# Stress-response A/B barrel domain-containing protein: nanobody design notes

Target sequence (leotiomyceta; possibly one domain of the protein): MSLTHTVLFQFKADVDSNDVKETCKGFLNLKDQCIHPTSNNPYIISVKGGKDNSPEGMQNGITHGFVLTFNSAEDRDYYVKSDSAHHAFVAKVGGFLEKVIVVDFEDGVY

Starting design, a nanobody numbered sequentially along the chain shown: QVQLVESGGGLVQAGGSLRLSCAASGSIFNFFLMGWYRQAPGKQRELVAAIVSSVTKVYADSVKGRFTLSRDNAKNTVYLQMNSLKPEDTAVYYCNVLRGEQYWGQGTQVTVSS

Predicted starting complex, target first:
């Protein structure tokens, strides 16, 4: 079952725009950088993300959204718990963030 | 709401050691990042050491091999053991948790004299 991993960031107001851009590029680059130790291959199916542009005004402070797709909950669990490229990214960018919201789901499971 | 209380700062001679503690008022089992930042006068706040995604310890290059991060989940406390201290380590040290929102302690001063 494919699994959707949704990550919403609020960047701190005083973070330089170049740091925001590099953070976003870094997140998107995880698709290529995250390698599964068993297959020795990339295992993230897709990474999409960008700056919020919703006109509805319901962002609740969120500035950017990212959506990752995995083949399985097992691959998502490896990404979260063990993947060194993911963890290096988090350590690098965590200081730029005011808020992080994470919601994961399998399509069609209610 | 998570409240964070730091302790363990102080004045120490170069080459000495200090152990910082950060006690959380609530349960902190799952977090994006929890650890220590520091800010020296006239400098930006920088990450020193953290537990990432509740599991992985990371350290700034300037402190690797000298500082050790640990945790006691029963006490909701993280510790920073600082050995071989240098004058460059002089700063206010802040405990931080990013768990949905950011939470900061009040800071504890570490001063390393030559």
């Amino acid at each position: 079952m494919s699994l959707t991993h949704t990550v919403l960031f609020q960047f701190k107001a005083d973070v330089d725009s170049n740091d925001v851009k590099e953070t976003c590029k870094g997140f998107l680059n995880l698709k290529d950088q995250c390698i599964h130790p068993t297959s020795n291959n990339p295992y993230i199916i897709s990474v999409k993300g960008g700056k919020d542009n919703s006109p509805e005004g319901m962002q609740n402070g969120i500035t950017h959204g990212f959506v990752l797709t995995f083949n399985s909950a097992e691959d998502r669990d490896y990404y979260v718990k063990s993947d060194s490229a993911h963890h290096a990214f988090v350590a690098k960018v965590g200081g730029f963030l005011e808020k992080v919201i994470v919601v994961d789901f399998e399509d069609g499971v209610y | 709401q998570v409240q964070l209380v730091e302790s363990g700062g102080g004045l120490v001679q170069a080459g000495g050691s200090l152990r910082l503690s950060c006690a959380a008022s609530g349960s902190i089992f799952n977090f994006f990042l929890m650890g220590w930042y520091r800010q020296a006068p006239g400098k930006q706040r920088e990450l020193v050491a953290a537990i990432v995604s509740s599991v992985t310890k990371v350290y700034a290059d300037s402190v690797k091999g000298r500082f050790t991060l640990s945790r006691d989940n029963a006490k909701n406390t993280v510790y920073l053991q600082m050995n071989s201290l240098k004058p460059e380590d002089t700063a206010v040290y802040y405990c931080n948790v990013l768990r949905g929102e950011q939470y900061w302690g009040q800071g504890t001063q570490v001063t390393v004299s030559s």

Everything below, structures and binding changes alike, is what a computational model predicts; none of it has been observed in an experiment.

## 1. Phe32Leu + Leu98Ile

In this model, Phe32Leu + Leu98Ile appears to leave the binder worse at binding the target, so the starting design remains the best design so far. Phe32, in CDR1, lies against the target's Val90, Leu97 and Val100. Leu98, in CDR3, lies against Leu97 and Val100. The model gives no trustworthy placement for the variant, so its new contacts can't be read. Both replacements are still nonpolar; losing the aromatic ring at position 32 may matter, but the pair can't be separated here.

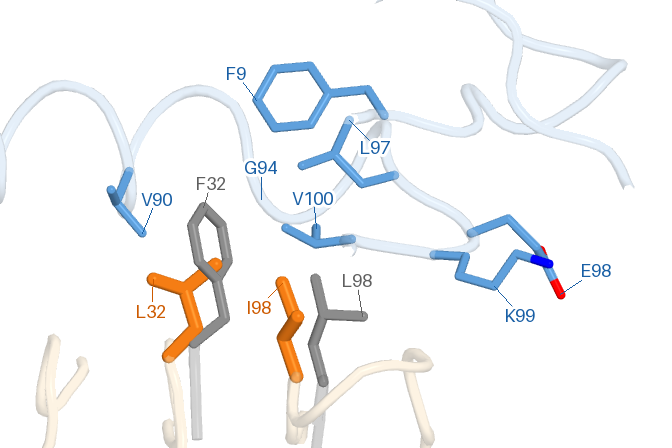
Phe32Leu and Leu98Ile near target residues Val90, Leu97 and Val100, with the old side chains in gray, the new ones in orange and the target's residues in blue. Throughout, dashed lines are the polar contacts of just the one model drawn; a bond that most other predictions lack is treated as absent in the text.

## 2. Gly100Glu

One would expect the Gly100Glu variant, compared with the best design so far, to bind the target far more weakly. It is not carried forward. Gly100 sits in CDR3 and has no side chain; what it offers is a backbone-to-backbone hydrogen bond with the target's Val100. The variant's pose is too uncertain to show whether that bond survives. A likely reason for the predicted drop is that a sizeable, charged side chain now has to fit where there was none, beside a nonpolar valine.

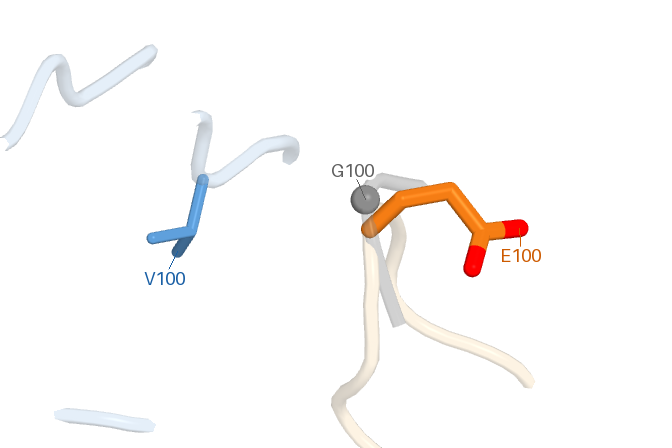
Gly100Glu beside the target's Val100.

## 3. Gly100Phe

With Gly100Phe in place, the predicted binding to the target is diminished, and the starting design stays in front. The position is the same as in round 2, and so is what is at stake: the backbone hydrogen bond between the binder's Gly100 and the target's Val100. Again the model settles on no reliable pose. Phe carries no charge and would seem a natural neighbor for a valine, so charge alone can't explain both results. The bulk of an added side chain is an explanation that fits the two.

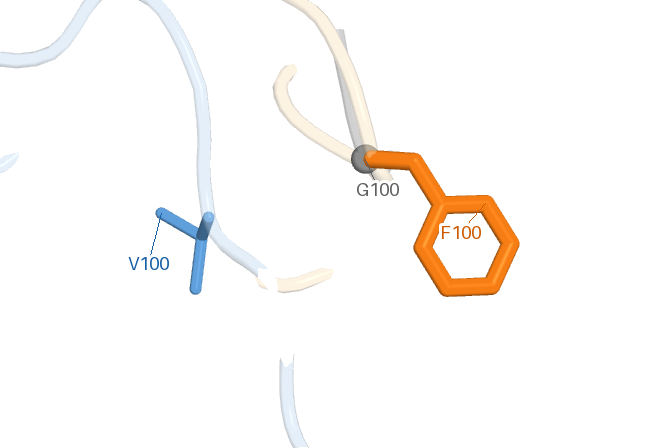
Gly100Phe beside the target's Val100.

## 4. Thr56Ile

In this model, Thr56Ile appears to leave the binder worse at binding the target, and the substitution is dropped. Thr56 is in CDR2, where it hydrogen-bonds to the target's His87 and also rests against it. How Ile56 would sit is unclear, since the predicted pose is not dependable. The chemistry is simpler: the isoleucine side chain is nonpolar and cannot form a hydrogen bond, so the link to His87 cannot be kept in the same form. That is the probable cause of the predicted loss.

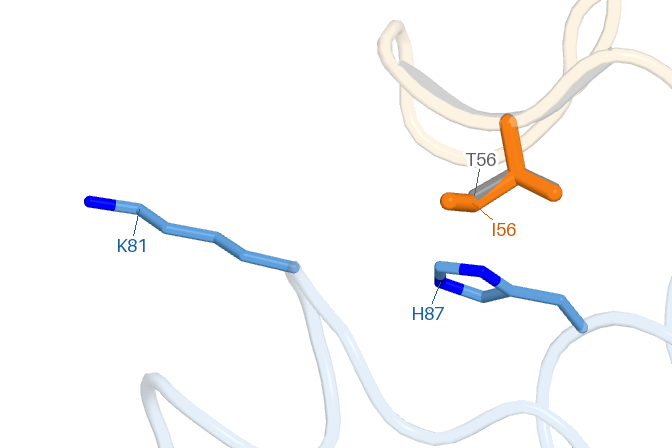
Thr56Ile, laid onto the earlier design's pose, near the target's Lys81 and His87.

## 5. Leu33Ser + Gly100Ser

One would expect the Leu33Ser + Gly100Ser variant, compared with the best design so far, to bind the target much more weakly. The starting design is kept. Leu33, in CDR1, makes only slight contact with the target's Val90 and Gly94, while Gly100 in CDR3 provides the backbone hydrogen bond to Val100. No clear pose emerges for the double variant. Serine is small, so if position 100 contributes to the predicted loss, even a modest side chain may be unwelcome there. The swap of a nonpolar for a polar residue at 33 could equally be responsible.

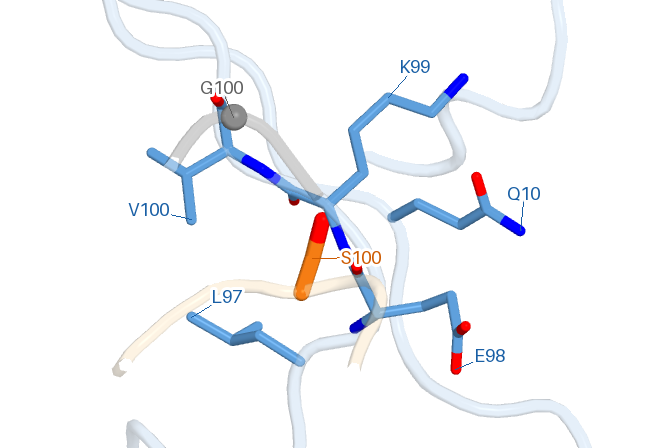
Gly100Ser, laid onto the earlier design's pose, near target residues Leu97, Glu98 and Val100.

## 6. Val52Pro

Val52Pro is the next substitution; predicted binding to the target is diminished, and the change is not kept. Val52, in CDR2, lies against three target residues: His87, Val90 and Ala91. What Pro52 touches is unknown, because the model is unsure of the variant's pose. Proline is nonpolar, like valine, so a change in polarity is not the answer. The contacts don't explain this result further.

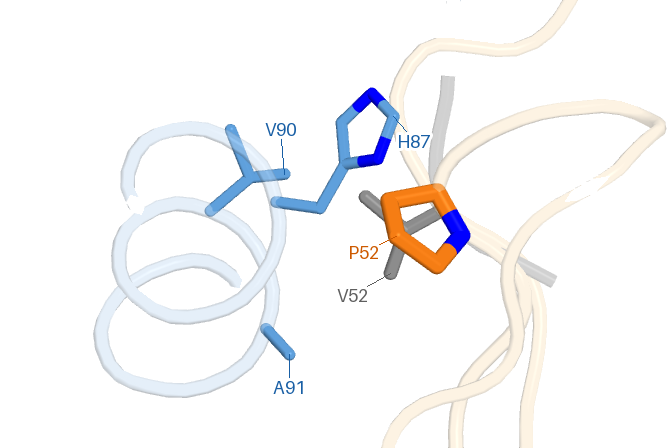
Val52Pro near the target's His87, Val90 and Ala91.

## 7. Thr56Leu

In this model, Thr56Leu appears to leave the binder worse at binding the target, so the starting design is still the best design so far. This is the CDR2 position from round 4, where Thr56 hydrogen-bonds to the target's His87 and rests against it. The new pose is once more unreliable. Leucine and isoleucine differ in shape, but both lack a polar group. That the two share the same predicted fate supports the idea that the hydrogen bond to His87 is what counts.

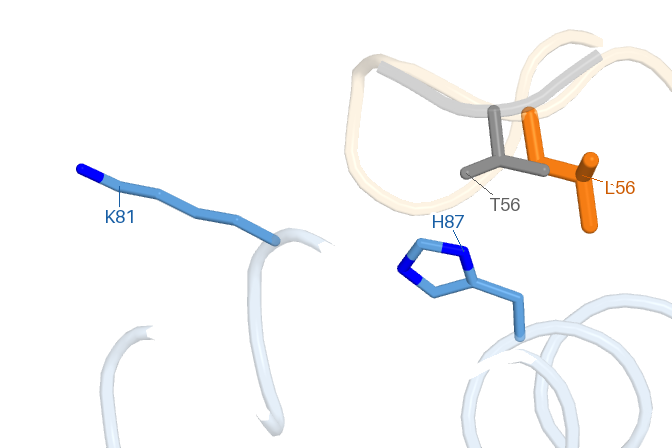
Thr56Leu near the target's Lys81 and His87.

## 8. Leu33Tyr + Gln102Glu

One would expect the Leu33Tyr + Gln102Glu variant, compared with the best design so far, to bind the target far more weakly. Neither substitution is carried forward. Leu33 only grazes the target's Val90 and Gly94. Gln102, in CDR3, does more: its side chain hydrogen-bonds to the backbone of Leu97, its own backbone bonds to that of Glu98, and it rests against Glu98. The variant has no dependable pose. Glu102 would bring a negative charge close to the target's negative Glu98, a plausible source of repulsion, though Leu33Tyr may share the blame.

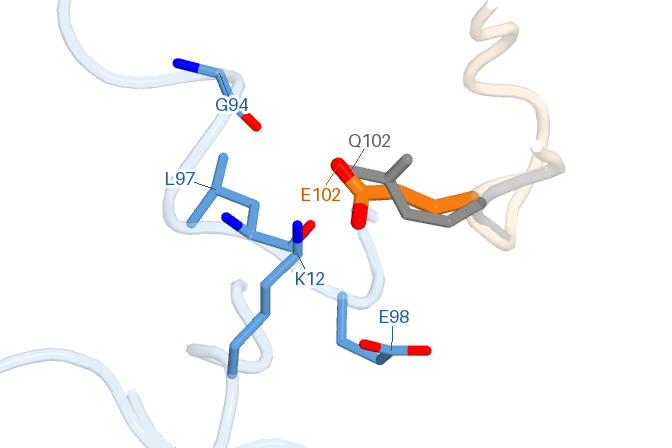
Gln102Glu, laid onto the earlier design's pose, near target residues Gly94, Leu97 and Glu98.

## 9. Leu33Arg + Leu98Val

With Leu33Arg + Leu98Val, the predicted binding to the target is greatly diminished, and the starting design holds its place. Leu33 has its light contact with the target's Val90 and Gly94; Leu98 lies against Leu97 and Val100. The model cannot place the variant with confidence. Arg33 would put a charge near nonpolar Val90, which is one likely reason. Val98 is also smaller than the leucine it replaces, and this round can't tell the two effects apart.

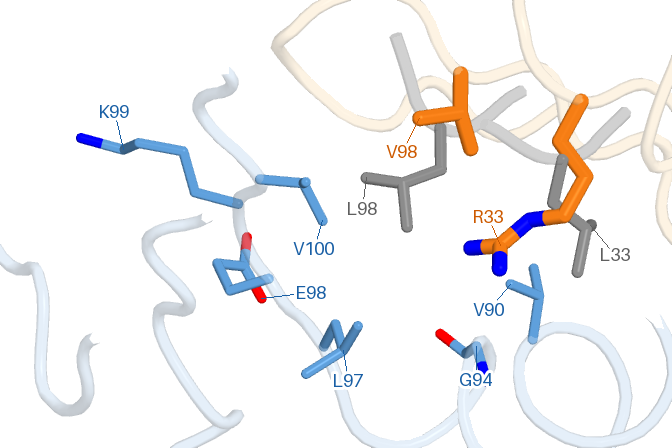
Leu33Arg and Leu98Val, laid onto the earlier design's pose, near target residues Val90, Gly94, Leu97 and Val100.

## 10. Leu98Ile

In this model, Leu98Ile appears to leave the binder much worse at binding the target, and it is set aside. This is half of round 1, now on its own. Leu98 in CDR3 lies against the target's Leu97 and Val100, and the variant's pose is again unclear. Isoleucine matches leucine in size and polarity, so neither accounts for such a large predicted drop, and the contacts offer no better answer. The result does suggest that Leu98Ile contributed to the predicted loss in round 1.

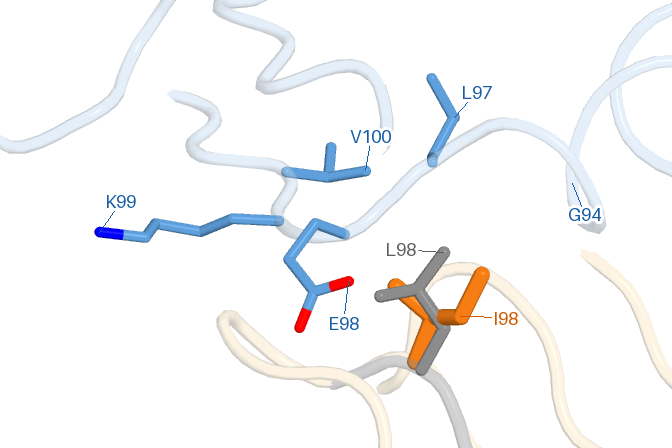
Leu98Ile near target residues Leu97, Glu98 and Val100.

## 11. Phe32Tyr

One would expect the Phe32Tyr variant, compared with the best design so far, to bind the target more tightly. It becomes the best design so far. Phe32 lies against the target's Val90, Leu97 and Val100. Tyr32 keeps Val90, and its side chain gains a hydrogen bond to the backbone of Val80. Elsewhere, Leu33 now rests against Ala91, Tyr37 hydrogen-bonds to the backbone of Ala91, and Gln44 bonds to Asp19. In exchange, Leu98 loses Val100, and Gln102 loses its side-chain bond to Leu97 and its contact with Glu98. The likely advantage is an aromatic ring that also carries a polar hydroxyl.

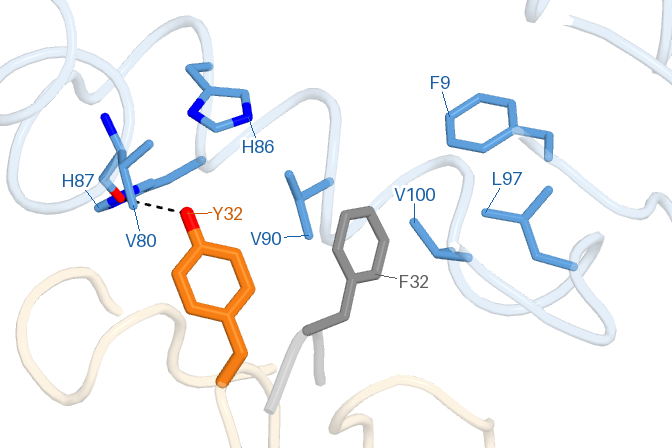
Phe32Tyr near target residues Val80, Val90, Leu97 and Val100.

## 12. Ser53Asp

Ser53Asp is made on the Tyr32 design; predicted binding to the target is greatly diminished, and the substitution is rejected. Ser53, in CDR2, hydrogen-bonds through its side chain to the backbone of the target's Lys81 and rests against that residue. Asp53 only skims Val80, Lys81 and His87. Gln44 also loses its bond to Asp19, and Gln102 its contact with Gly94. A negative charge near a lysine sounds helpful, but here it doesn't appear to make up for the lost hydrogen bond.

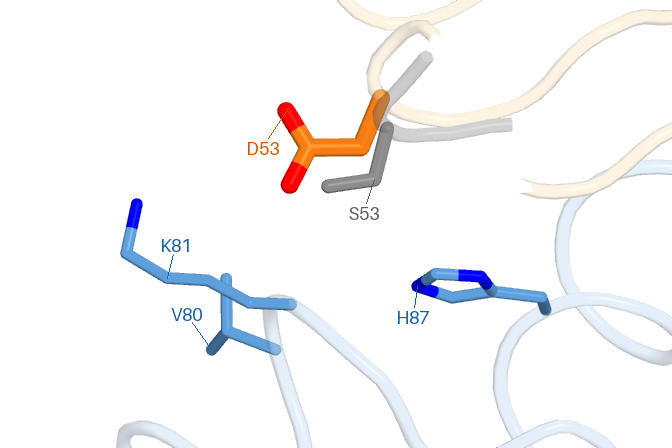
Ser53Asp near the target's Val80, Lys81 and His87.

## 13. Val52Ile + Leu98Arg

In this model, Val52Ile + Leu98Arg appears to leave the binder worse at binding the target, so the Tyr32 design continues. Val52 lies against the target's His87 and Val90; Ile52 keeps only His87. Leu98, which just brushes Val100 in this design, becomes an arginine that brushes Val90 and Gly94. Leu33 loses Val90 and Ala91, Gly100 loses its backbone bond to Val100, and the binder's Arg45 comes close to the target's like-charged Lys12. A charged side chain among nonpolar neighbors is a reasonable suspect, but the pair is not separated.

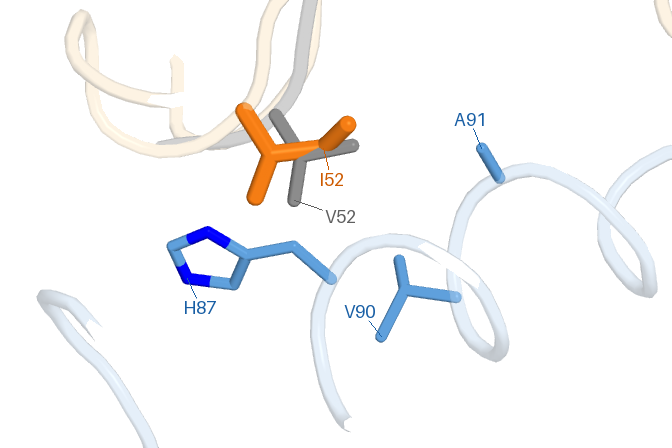
Val52Ile near the target's His87, Val90 and Ala91.

## 14. Val58Ala

One would expect the Val58Ala variant, compared with the best design so far, to bind the target more tightly. It takes over as the best design so far, carrying Tyr32 and Ala58. Val58, in CDR2, lies against the target's Ala88 and Ala91, whereas Ala58 just grazes Ala91. The whole pose shifts: Phe31 now meets Val80 and Lys81, and Leu33 meets Gly94, while Tyr32 gives up its bond to Val80 and its contact with Val90, and Tyr37 its bond to Ala91. Contact at 58 itself shrinks, so the predicted gain may come from the smaller side chain allowing this new placement.

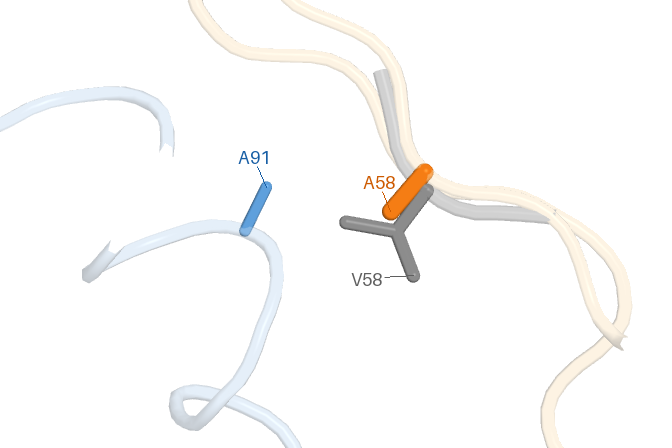
Val58Ala near the target's Ala91, with the old binder laid onto the new pose.

## 15. Phe31Arg

With Phe31Arg, the predicted binding to the target is greatly diminished, and the design from round 14 stays. Phe31, in CDR1, lies against the target's Val80 and Lys81. Arg31 still reaches Val80 but no longer rests on Lys81. Two positive charges in the same neighborhood tend to repel, and arginine also gives up the aromatic ring; the charge is the simplest explanation for so large a predicted loss.

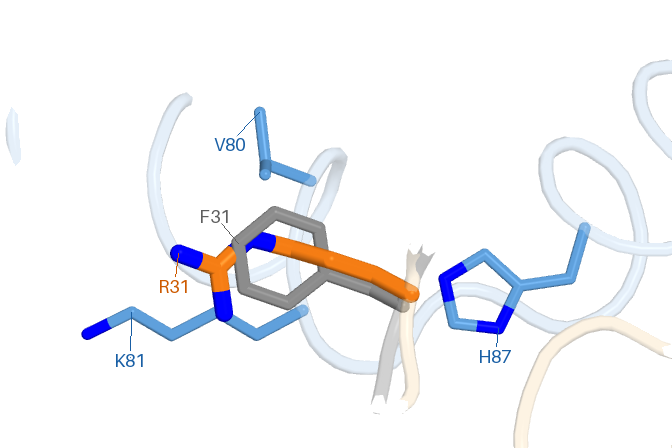
Phe31Arg near the target's Val80, Lys81 and His87.

## 16. Ala58Val + Glu101Arg

In this model, Ala58Val + Glu101Arg appears to leave the binder worse at binding the target, and neither substitution is kept. Val58 regains the target's Ala88 and Ala91. Glu101, in CDR3, has slight contact with Glu98 and Lys99; Arg101 rests against Lys99, positive against positive. The pose shifts too: Tyr32 returns to Val90, Tyr37 to its bond with the backbone of Ala91, and Leu47 to Ala91, while Phe31 leaves Val80 and Lys81 and Leu33 leaves Gly94. The like charges at Lys99 may outweigh the recovered contacts.

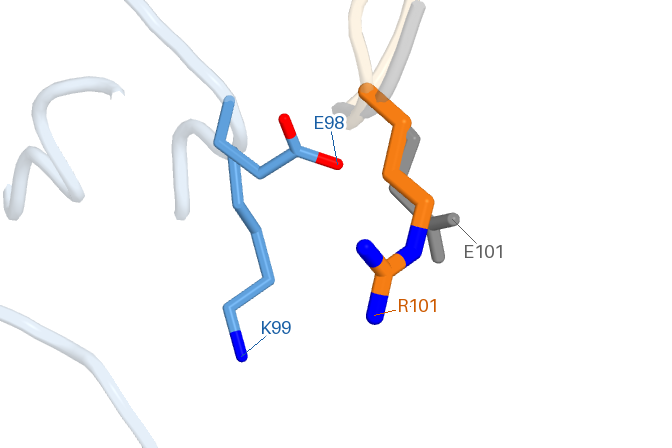
Glu101Arg near the target's Glu98 and Lys99.

## 17. Glu101Arg + Gln102Phe

One would expect the Glu101Arg + Gln102Phe variant, compared with the best design so far, to bind the target far more weakly. The round 14 design is retained. Glu101 makes its slight contact with the target's Glu98 and Lys99, and the side chain of Gln102 hydrogen-bonds to the backbones of Gly94 and Leu97. The variant's pose can't be trusted. Arg101 near Lys99 is a plausible problem, as in round 16, but Phe102 also gives up those hydrogen bonds, and nothing here divides the effect.

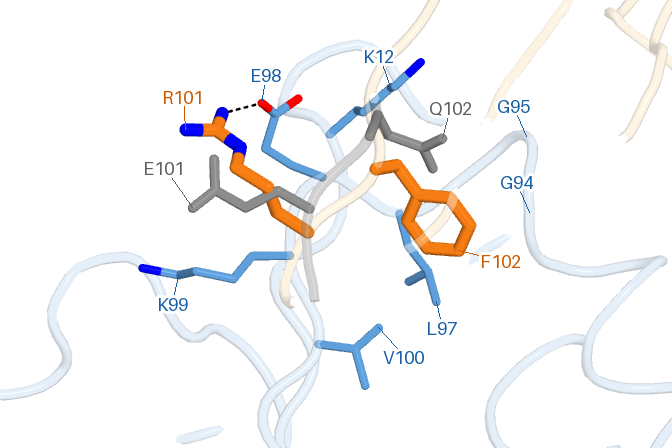
Gln102Phe and Glu101Arg near target residues Gly94, Leu97, Glu98 and Lys99.

## 18. Ala58Val + Gln102Phe

Ala58Val + Gln102Phe come together in this round; predicted binding to the target is enhanced, and the variant becomes the best design so far. Val58 again lies against the target's Ala88 and Ala91. Phe102 trades the hydrogen bonds of Gln102 for contact with Gly94, Leu97 and Val100. As the pose shifts, Tyr32 recovers its bond to the backbone of Val80 and touches Val80 and Val90, while Phe31 leaves Val80 and Lys81, and Leu33 leaves Ala91. A large nonpolar ring suits Leu97 and Val100, though the share owed to each substitution is unknown.

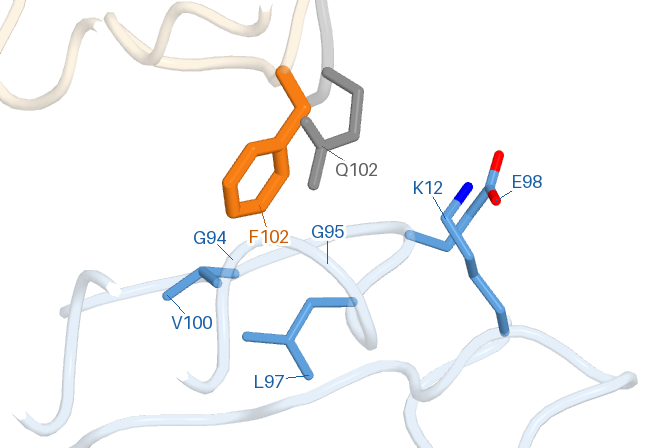
Gln102Phe near target residues Gly94, Leu97 and Val100.

## 19. Met34Leu + Phe102Asn

With Met34Leu + Phe102Asn, the predicted binding to the target is greatly diminished, and the round 18 design is kept. Met34, in CDR1, has no steady contact with the target, and neither does Leu34. Phe102 lies against Gly94, Leu97 and Val100. Asn102 instead bonds through its side chain to the backbone of Leu97, pairs its backbone with Glu98, and touches both residues. Gly100 regains its backbone bond to Val100, but Tyr37 loses Gly94. Hydrogen bonds are gained, yet the prediction falls, perhaps because the large nonpolar ring is gone.

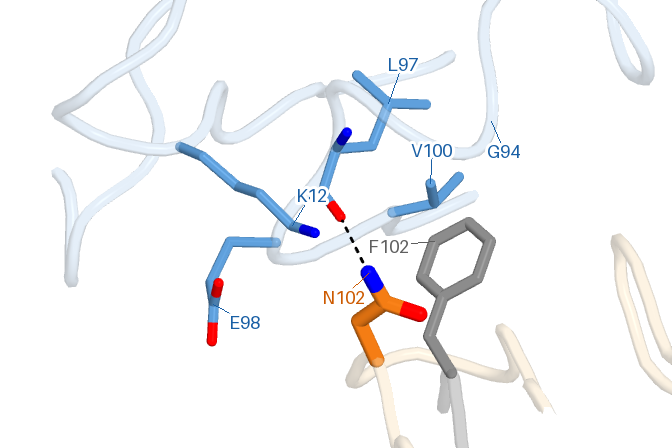
Phe102Asn near target residues Gly94, Leu97, Glu98 and Val100.

## The overall best design

The design from round 18 is the overall best, and it is predicted to bind the target far better than the starting design. It differs from the start by Phe32Tyr + Gln102Phe, since position 58 has returned to valine.

Final design: QVQLVESGGGLVQAGGSLRLSCAASGSIFNFYLMGWYRQAPGKQRELVAAIVSSVTKVYADSVKGRFTLSRDNAKNTVYLQMNSLKPEDTAVYYCNVLRGEFYWGQGTQVTVSS

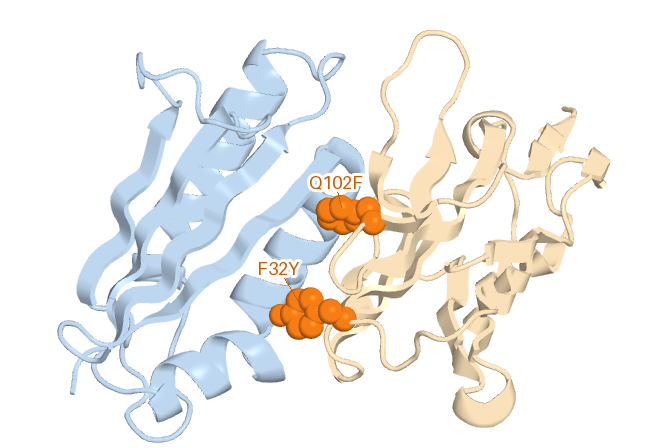
The whole final complex, with the target in pale blue, the binder in pale orange and the side chains that differ from the start as orange spheres.

## What this target wants from a binder

The predictions favor a mostly nonpolar binding surface, set against the target's Ala88, Val90, Ala91, Leu97 and Val100, with a few well-placed polar groups around it.

In CDR1, position 32 favors tyrosine: a ring for Val90 and a hydroxyl for the backbone of Val80. Leucine at 33 is best left alone, although its serine, tyrosine and arginine replacements were only tried alongside other changes. Arginine at 31, near Lys81, is predicted to be costly.

In CDR2, Thr56 should keep its hydrogen bond to His87, and Ser53 its bond to the backbone of Lys81. Val52 fits its nonpolar surroundings, and proline there is disfavored. Position 58 accepts a small nonpolar residue, with alanine or valine favored depending on the rest of the design.

In CDR3, leucine at 98 is favored even over isoleucine, for reasons the contacts don't show. Glycine at 100 tolerates no tested side chain, though its bond to Val100 is absent from the final design's predicted interface. Phenylalanine at 102 looks favorable against Leu97 and Val100, but it was never tested alone. Arginine at 101, close to Lys99, accompanied a predicted loss both times.

The framework residues Tyr37, Gln44, Leu47 and Trp104 also touch the target in the final model, but none was varied, so their importance remains open. Above all, the predictions advise against placing positive charge near the target's lysines, or giving up an established polar contact without a good nonpolar one to replace it.